The target is an antitoxin Xre/MbcA/ParS-like toxin-binding domain-containing protein from Gammaproteobacteria.

Target sequence: MPYATYHPSSDTANANFLLEALGIPRDPLGAHQWIVAGVAPDTVYQLAELMKTDLVTVCQWAGISRGTLARKLRIAAPLSISQGARVYGVAQALDAVLVFHRNDTVKTLSWLNRTAWGLGGVAPATLLTTQMGVKAVIDLVGRIQHGVCI

Starting minibinder, 68 residues: DEIAELLLRIDRFLYAIEAAASRREARRYLRRAERYLRRQRSRRARRLARRARRALRQDLDEYFGDDQ

A model of the two together, with the target as the first chain:
């Protein structure tokens, strides 16, 4: 009957909350094209709003200076390809951690700032500035949730 | 491999404690974690287990408050 479909398929209704809210394609080719087209600086603000946190925090995650962001907003210039890729990676990692905490942003932010033993004893938030750090966070979350996924 | 598994188990216990519905449920997870940690044999694993036990207790108190 219909009710089982909203939970058992891996909570996919929540799996891409940020990507869907930001209009970011989920497929790798689409995501690449979205980045190359030039990510709007507004995206950083939208992330802060969706995560119920401040702009400083999102800038730290993505490794984008406040000054650079403010300038690009003022002149309506897109983020660089590398900056856009980092914003995309942050959104991906945040979606994984949100699923991990059933979309509770308070718990998600708390976990990101707590040391993780599987990440060499650093806070996951410090790893979001690189695609390899993003991958490490996503992999750890998957391993914690599903021993068989790895 | 032994150390990697230990580190993952510690992160899983932290998650279970933080996701617990009550302090009572969280303490059950803590007791389970402590039993697992006491079984560690190698010198390195035992040192990590002692640190992990303290961290898990601190985490439980932080999330559910110290009711001492």
């Amino acid at each position: 009957m219909p009710y089982a479909t909203y939970h058992p398929s891996s909570d996919t209704a929540n799996a891409n909350f940020l990507l869907e809210a930001l209009g970011i394609p989920r497929d790798p080719l689409g995501a690449h094209q979205w980045i190359v087209a030039g990510v709007a600086p507004d995206t950083v603000y939208q992330l802060a709003e969706l995560m119920k946190t401040d702009l400083v925090t999102v800038c730290q995650w993505a490794g984008i200076s406040r000054g650079t962001l403010a300038r690009k907003l003022r002149i309506a210039a897109p983020l660089s390809i590398s900056q856009g890729a980092r914003v995309y990676g942050v959104a991906q990692a945040l979606d994984a951690v949100l699923v991990f905490h059933r979309n509770d942003t308070v718990k998600t932010l708390s976990w990101l700032n707590r040391t993780a033993w599987g990440l060499g004893g650093v806070a996951p938030a410090t790893l979001l500035t690189t695609q390899m750090g993003v991958k490490a966070v996503i992999d750890l979350v998957g391993r914690i949730q599903h021993g068989v996924c790895i | 491999d032994e150390i990697a598994e230990l580190l993952l188990r510690i992160d899983r216990f932290l998650y279970a404690i933080e996701a617990a519905a009550s302090r009572r449920e969280a303490r059950r997870y803590l007791r389970r974690a402590e039993r697992y940690l006491r079984r560690q044999r190698s010198r390195r694993a035992r040192r990590l287990a002692r640190r992990a036990r303290r961290a898990l207790r601190q985490d439980l108190d932080e999330y559910f408050g110290d009711d001492q």

All structures and changes in binding described here are computed predictions, not experimental observations.

The first design puts valine in place of Ala52, in the binder's third helix, and is predicted to weaken binding. Both side chains rest against the target's Trp117, and binder Glu18 gains a hydrogen bond to target His101. The contacts show no loss, though branched valine may fit less comfortably beside the tryptophan ring. The starting design remains the incumbent.

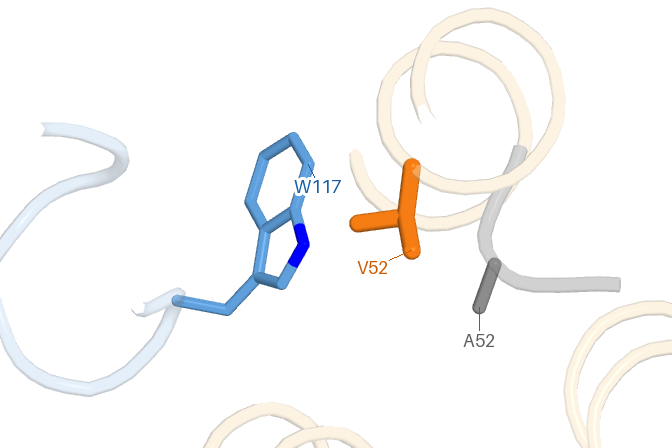
Valine in place of Ala52 beside target Trp117, with the old side chain gray, the new one orange and the target blue. These views use one predicted model apiece and draw its polar contacts as dashes; the description keeps to bonds found in a majority of the models.

Arginine in place of Ile10, in the binder's first helix, is expected to hurt badly. Isoleucine lies against target Trp117, whereas the arginine design cannot be placed reliably on the target. A long, charged side chain is probably a poor replacement at this nonpolar contact, and Ile10 stays.

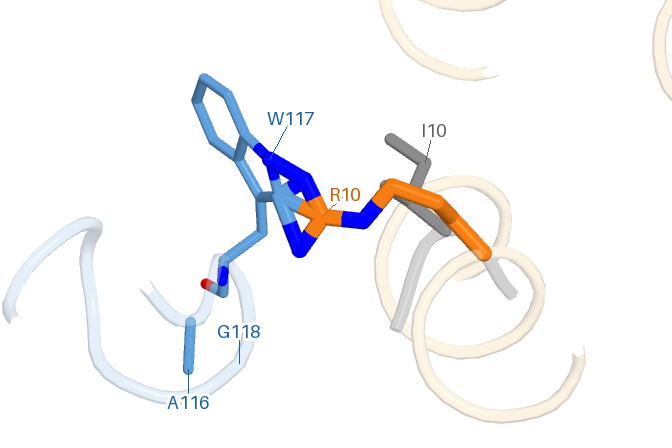
Arginine in place of Ile10, with target Ala116, Trp117 and Gly118.

The next design has alanine in place of Ile10, lysine in place of Arg12 and phenylalanine in place of Glu18, and is predicted to be harmful. Ala10 still reaches target Trp117. Lys12 touches target Ile144 and Ile150 but lacks arginine's hydrogen bond to the backbone of target Arg143. Phe18 lies against target Ser110, Trp111 and Arg114, in an area that glutamate only grazes, and its backbone bonds to target Lys107. These gains apparently fail to offset the smaller side chain at 10 or the lost bond, though the effects cannot be separated. None is kept.

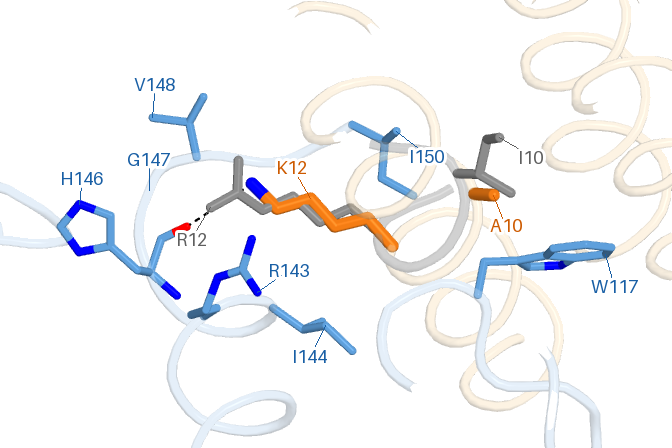
Lysine in place of Arg12 and alanine in place of Ile10, with target residues including Trp117, Arg143, Ile144 and Ile150.

Together, lysine in place of Ile10, lysine in place of Arg51 and leucine in place of Ala55 are predicted to be strongly deleterious. All three original residues border target Trp117, the latter two only lightly from the third helix, and the new design has no dependable bound structure. Charge at position 10 is again a suspect, but the other substitutions may contribute. The incumbent stands.

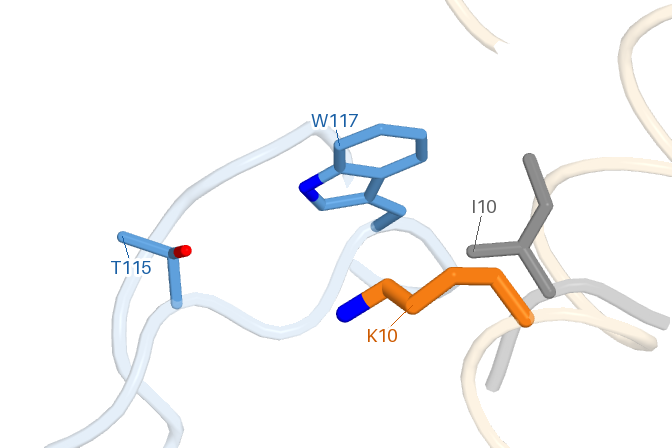
Lysine in place of Ile10, with target Thr115 and Trp117.

With glycine in place of Leu8, phenylalanine in place of Leu14 and serine in place of Tyr63, binding is predicted to weaken greatly. In the incumbent, Leu8 leans on target Arg143, Leu14 brushes target Trp117 and Tyr63 hydrogen-bonds to target Ser110. No trustworthy complex emerges for comparison, and the set is dropped. Glycine both removes a side chain and tends to loosen helices, which could be part of the cost.

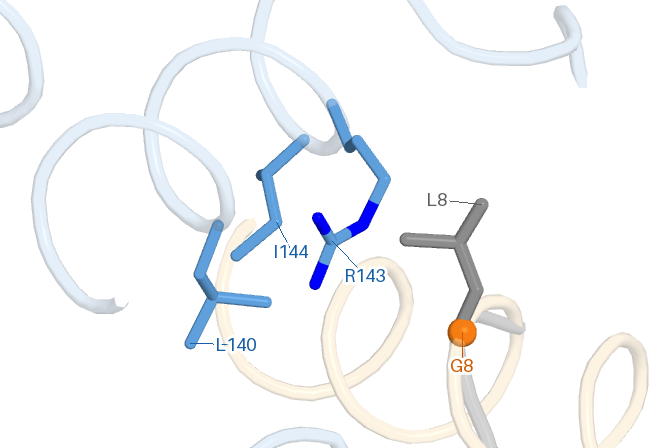
Glycine in place of Leu8, with target Leu140, Arg143 and Ile144.

A design with tyrosine in place of Ala4, threonine in place of Arg12 and glutamate in place of Leu14 is expected to hurt. Tyr4 only skims the target, while Glu14 forms a salt bridge with target Arg114. Thr12 touches target Gly147 and Val148 but gives up target Ile144 and the backbone bond to target Arg143. Threonine's shorter reach may matter, although this design does not isolate it. The incumbent is unchanged.

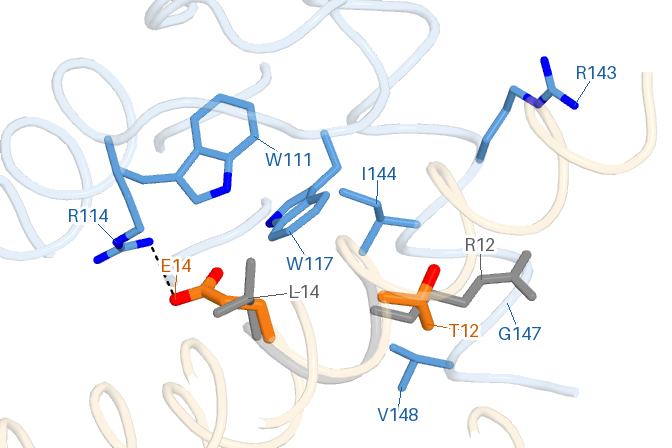
Threonine in place of Arg12 and glutamate in place of Leu14, with target residues including Arg114, Trp117, Arg143 and Ile144.

Tryptophan in place of Asp11, in the first helix, is predicted to be very harmful. Aspartate nestles against target Ala116, Trp117 and Ile144 and hydrogen-bonds to the target backbone at Trp117 and Gly118. With tryptophan, the binder finds no convincing position. A small carboxylate suits the backbone amides of a loop, and a bulky indole probably neither fits there nor replaces those bonds. Asp11 stays.

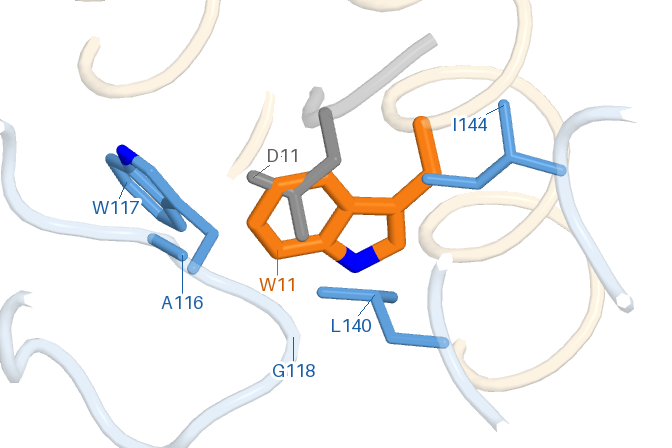
Tryptophan in place of Asp11, with target Ala116, Trp117, Gly118, Leu140 and Ile144.

Methionine in place of Ala19, farther along the first helix, is predicted to strengthen binding. Alanine makes no lasting contact, but methionine reaches target His101 and Arg102, and binder Tyr63 adds a hydrogen bond to target Arg114. The long, flexible side chain seems to extend the interface over surface that a methyl group cannot cover. This design becomes the incumbent.

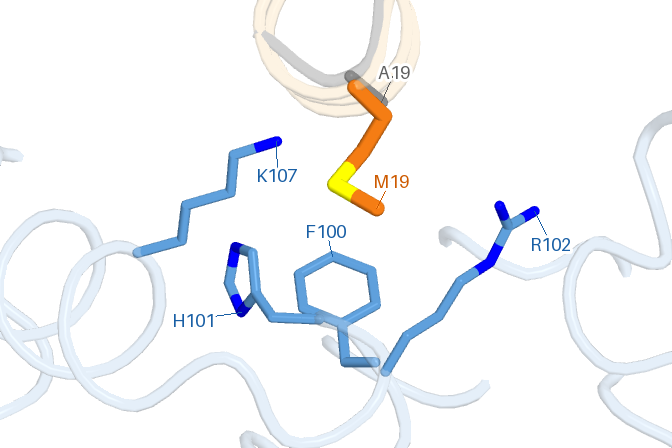
Methionine in place of Ala19, with target Phe100, His101, Arg102 and Lys107.

On that background, isoleucine in place of Tyr15 is predicted to be deleterious. It keeps tyrosine's contacts with target Phe100 and Ile144 and adds target Trp111, but has no hydroxyl to bond to the Phe100 backbone. The binder also loses the hydrogen bonds from Arg12 to target Arg143 and from Tyr63 to target Arg114. Nonpolar contact alone appears not to match tyrosine, which is retained.

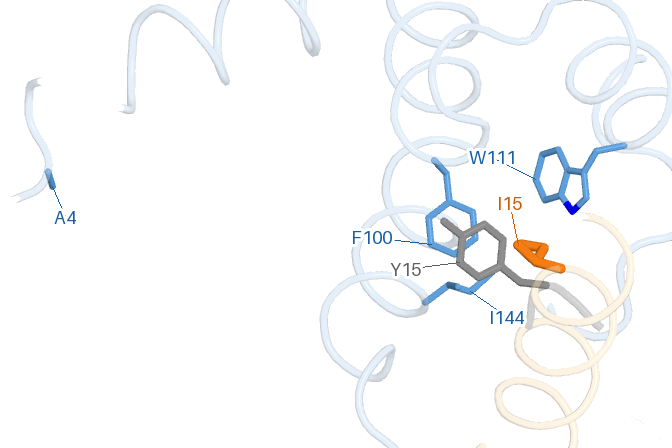
Isoleucine in place of Tyr15, with target residues including Phe100, Trp111 and Ile144.

One position along, leucine in place of Ala16 is expected to help. Leucine meets target Val148, where alanine has no steady partner. Pairing two aliphatic side chains plausibly buries more nonpolar surface, and leucine is well suited to a helix. Although binder Tyr63 loses its bond to target Arg114, this design takes over as the incumbent, carrying Leu16 and Met19.

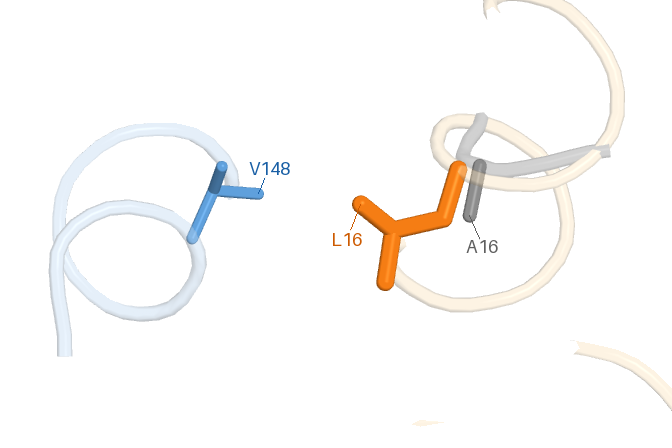
Leucine in place of Ala16, with target Val148.

In the third helix, isoleucine in place of Leu48 is predicted to be neutral. A glancing contact with target Trp117 becomes a fuller one, and binder Tyr63 regains its bond to target Arg114. The two isomers offer similar nonpolar bulk, which may be why the added contacts make no clear difference. The incumbent keeps Leu48.

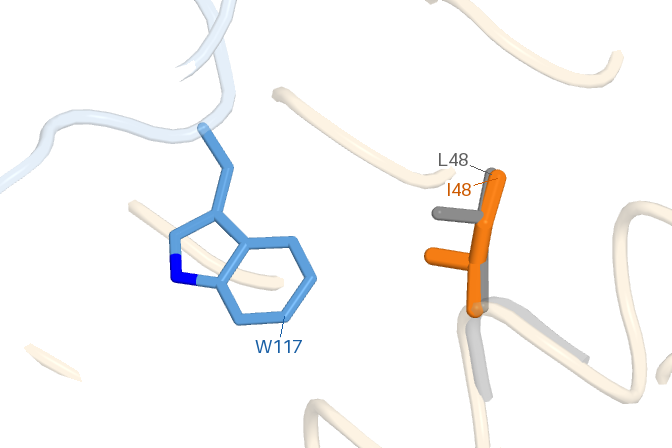
Isoleucine in place of Leu48, with target Trp117.

Tryptophan in place of Leu7, in the first helix, is predicted to weaken binding sharply. Old and new side chains both sit against target Trp117, so the contacts do not explain the result. One possibility is that a second large, rigid ring crowds a space suited to leucine. The substitution is discarded.

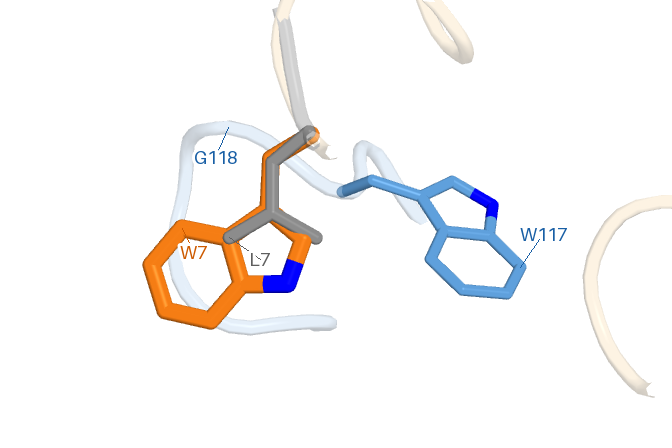
Tryptophan in place of Leu7, with target Trp117 and Gly118.

Glutamate in place of Tyr15 is expected to hurt severely. Glutamate still touches target Phe100, and it gains a hydrogen bond to target His101 and a salt bridge with target Arg114. However, it gives up the Phe100 backbone bond and the contact with target Ile144 and Val148. Binder Arg12 also loses its bond to target Arg143, and Leu16 parts from target Val148. New polar pairings seem a poor trade for covering this largely nonpolar patch, and Tyr15 stays.

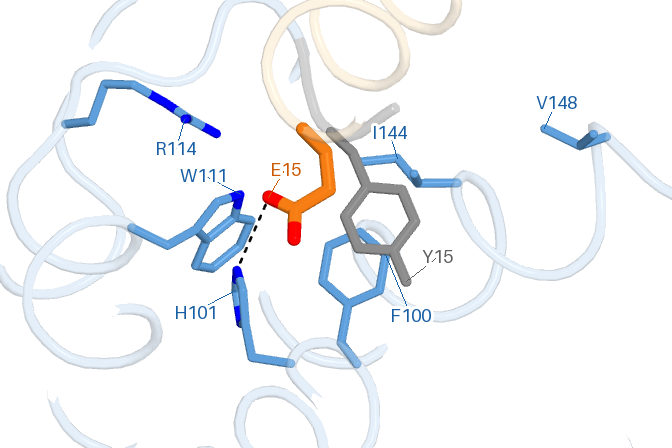
Glutamate in place of Tyr15, with target Phe100, His101, Trp111, Arg114, Ile144 and Val148.

Serine in place of Asp1, glutamine in place of Arg12 and serine in place of Glu18 are jointly predicted to be beneficial. Position 1 has no steady target contact before or after. Gln12 preserves the backbone bond to target Arg143 and rests on target Ile144, while shedding arginine's other contacts. Ser18 bonds through its backbone to target Lys107, and binder Tyr63 now lies against target Arg114 and bonds to it. Glutamine's amide may supply the useful bond without placing a positive charge near a target arginine, but no single substitution can be credited. All three enter the incumbent.

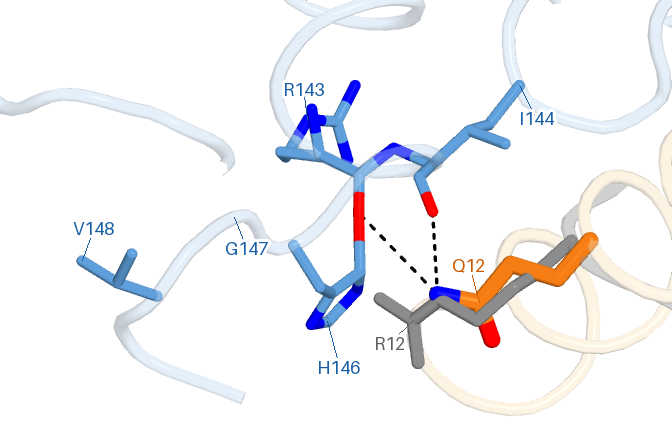
Glutamine in place of Arg12, with target Arg143, Ile144, His146, Gly147 and Val148.

The following design combines phenylalanine in place of Leu14, leucine in place of Met19 and phenylalanine in place of Glu62, and is predicted to be highly deleterious. Phe14 makes fuller contact with target Trp117. Leu19 only grazes the target, whereas methionine spans its His101, Arg102 and Lys107. Phe62 forfeits a salt bridge with target Arg114, and binder Tyr63 no longer rests on that residue. Lost reach and lost charge pairing could both contribute. The incumbent holds.

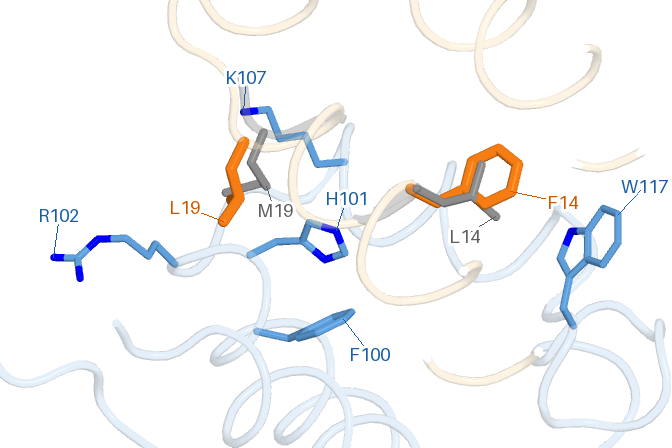
Leucine in place of Met19 and phenylalanine in place of Leu14, with target Phe100, His101, Arg102, Lys107 and Trp117.

Valine in place of Ala52, now on the current incumbent, is predicted to be very harmful. Contact with target Trp117 persists, and binder Leu48 and Asp59 gain contacts with target Trp117 and Arg114 respectively, but Gln12 loses its bond to the backbone of target Arg143. Extra bulk may nudge the binder out of position. Valine is disfavored on both backgrounds, and alanine stays.

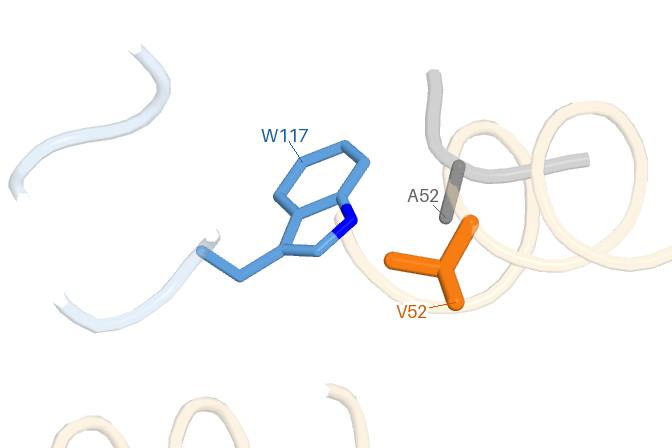
Valine in place of Ala52, with target Trp117.

With arginine in place of Tyr15, binding is predicted to weaken. Arginine reproduces the backbone bond to target Phe100 and the contacts with target Phe100 and Ile144, yet binder Gln12 loses its bond to target Arg143. The bond from position 12 also disappears with isoleucine and glutamate here, suggesting that the tyrosine ring helps seat the neighboring turn of the helix. Tyr15 is kept.

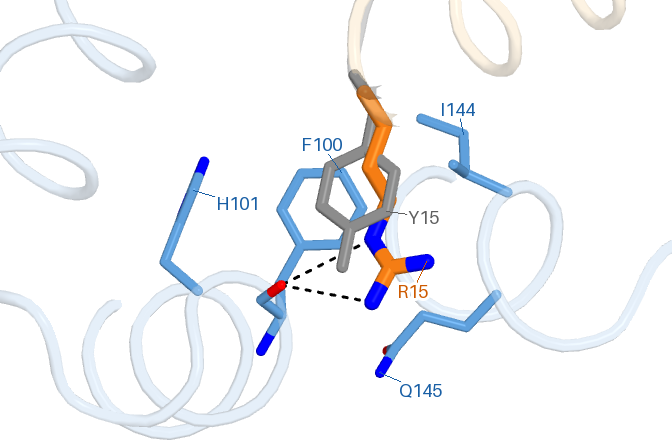
Arginine in place of Tyr15, with target Phe100, His101, Ile144 and Gln145.

Glutamate in place of Arg44, in the third helix, is predicted to be harmless but brings no clear gain. Neither residue steadily touches the target, which probably explains why reversing the charge matters so little. Elsewhere, binder Gln12 picks up a contact with target Gly147. The incumbent is unchanged.

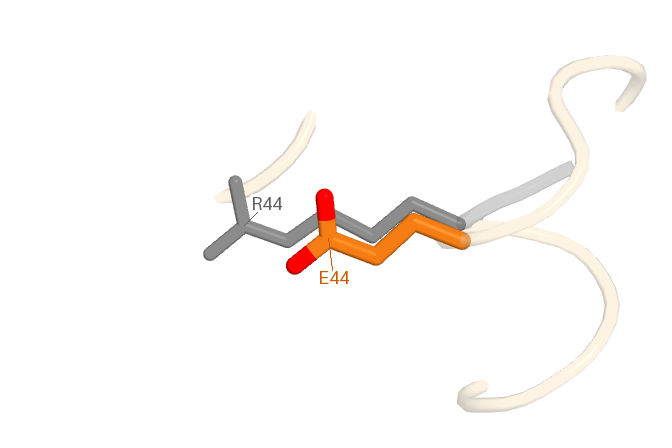
Glutamate in place of Arg44, with no target residue near enough to be drawn.

Proline in place of Tyr15, tryptophan in place of Ser18 and aspartate in place of Met19 are together expected to hurt greatly. The original residues engage target Phe100, His101, Arg102, Lys107 and Ile144, and without them no reliable bound arrangement is found. Proline may disrupt the first helix, though the added bulk and charge could share the blame. None is carried forward.

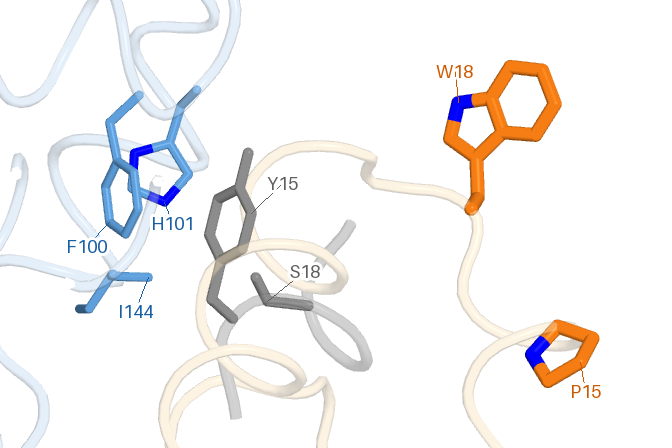
Proline in place of Tyr15 and tryptophan in place of Ser18, overlaid on the incumbent's pose, with target Phe100, His101 and Ile144.

The best design overall carries Ser1, Gln12, Leu16, Ser18 and Met19. It is predicted to bind far better than the starting design, and its interface is modelled with confidence.

Final sequence: SEIAELLLRIDQFLYLISMAASRREARRYLRRAERYLRRQRSRRARRLARRARRALRQDLDEYFGDDQ

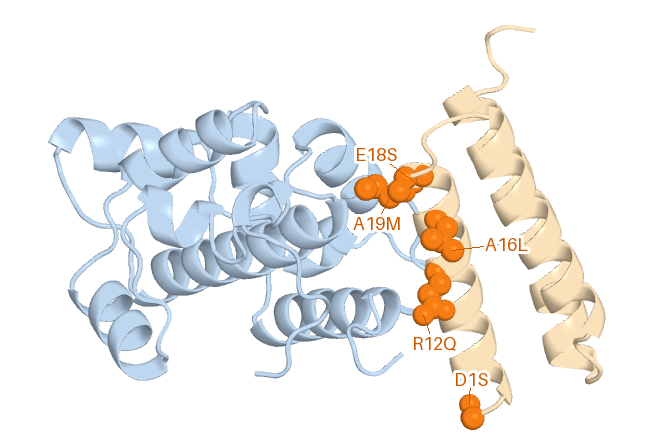
The whole final complex, with the target pale blue, the binder pale orange and the side chains that differ from the start as orange spheres.

The predictions favor a binder that surrounds target Trp117 with closely fitting aliphatic side chains: Leu7 and Ile10 from the first helix, and a small Ala52 from the third. They also favor hydrogen bonds to the target's backbone, with binder Asp11 reaching it at Trp117 and Gly118, binder Gln12 at Arg143, and binder Tyr15 at Phe100. Those three residues and Leu8 also cover target Ile144. Tyrosine, which offers both a ring and a hydroxyl, is preferred to every replacement tried at position 15.

Larger nonpolar side chains are predicted to help where alanine falls short of the target. Met19 reaches target His101, Arg102 and Lys107, and Leu16 meets target Val148 when introduced, although that contact is not a steady feature of the final model. In that model, the binder's acidic Asp59 and Glu62 pair with target Arg114, joined by Tyr63, but their individual worth is untested.

The predictions argue against positive charge at binder position 10, extra bulk at 7, 11 or 52, and trading the backbone hydrogen bonds for new contacts elsewhere.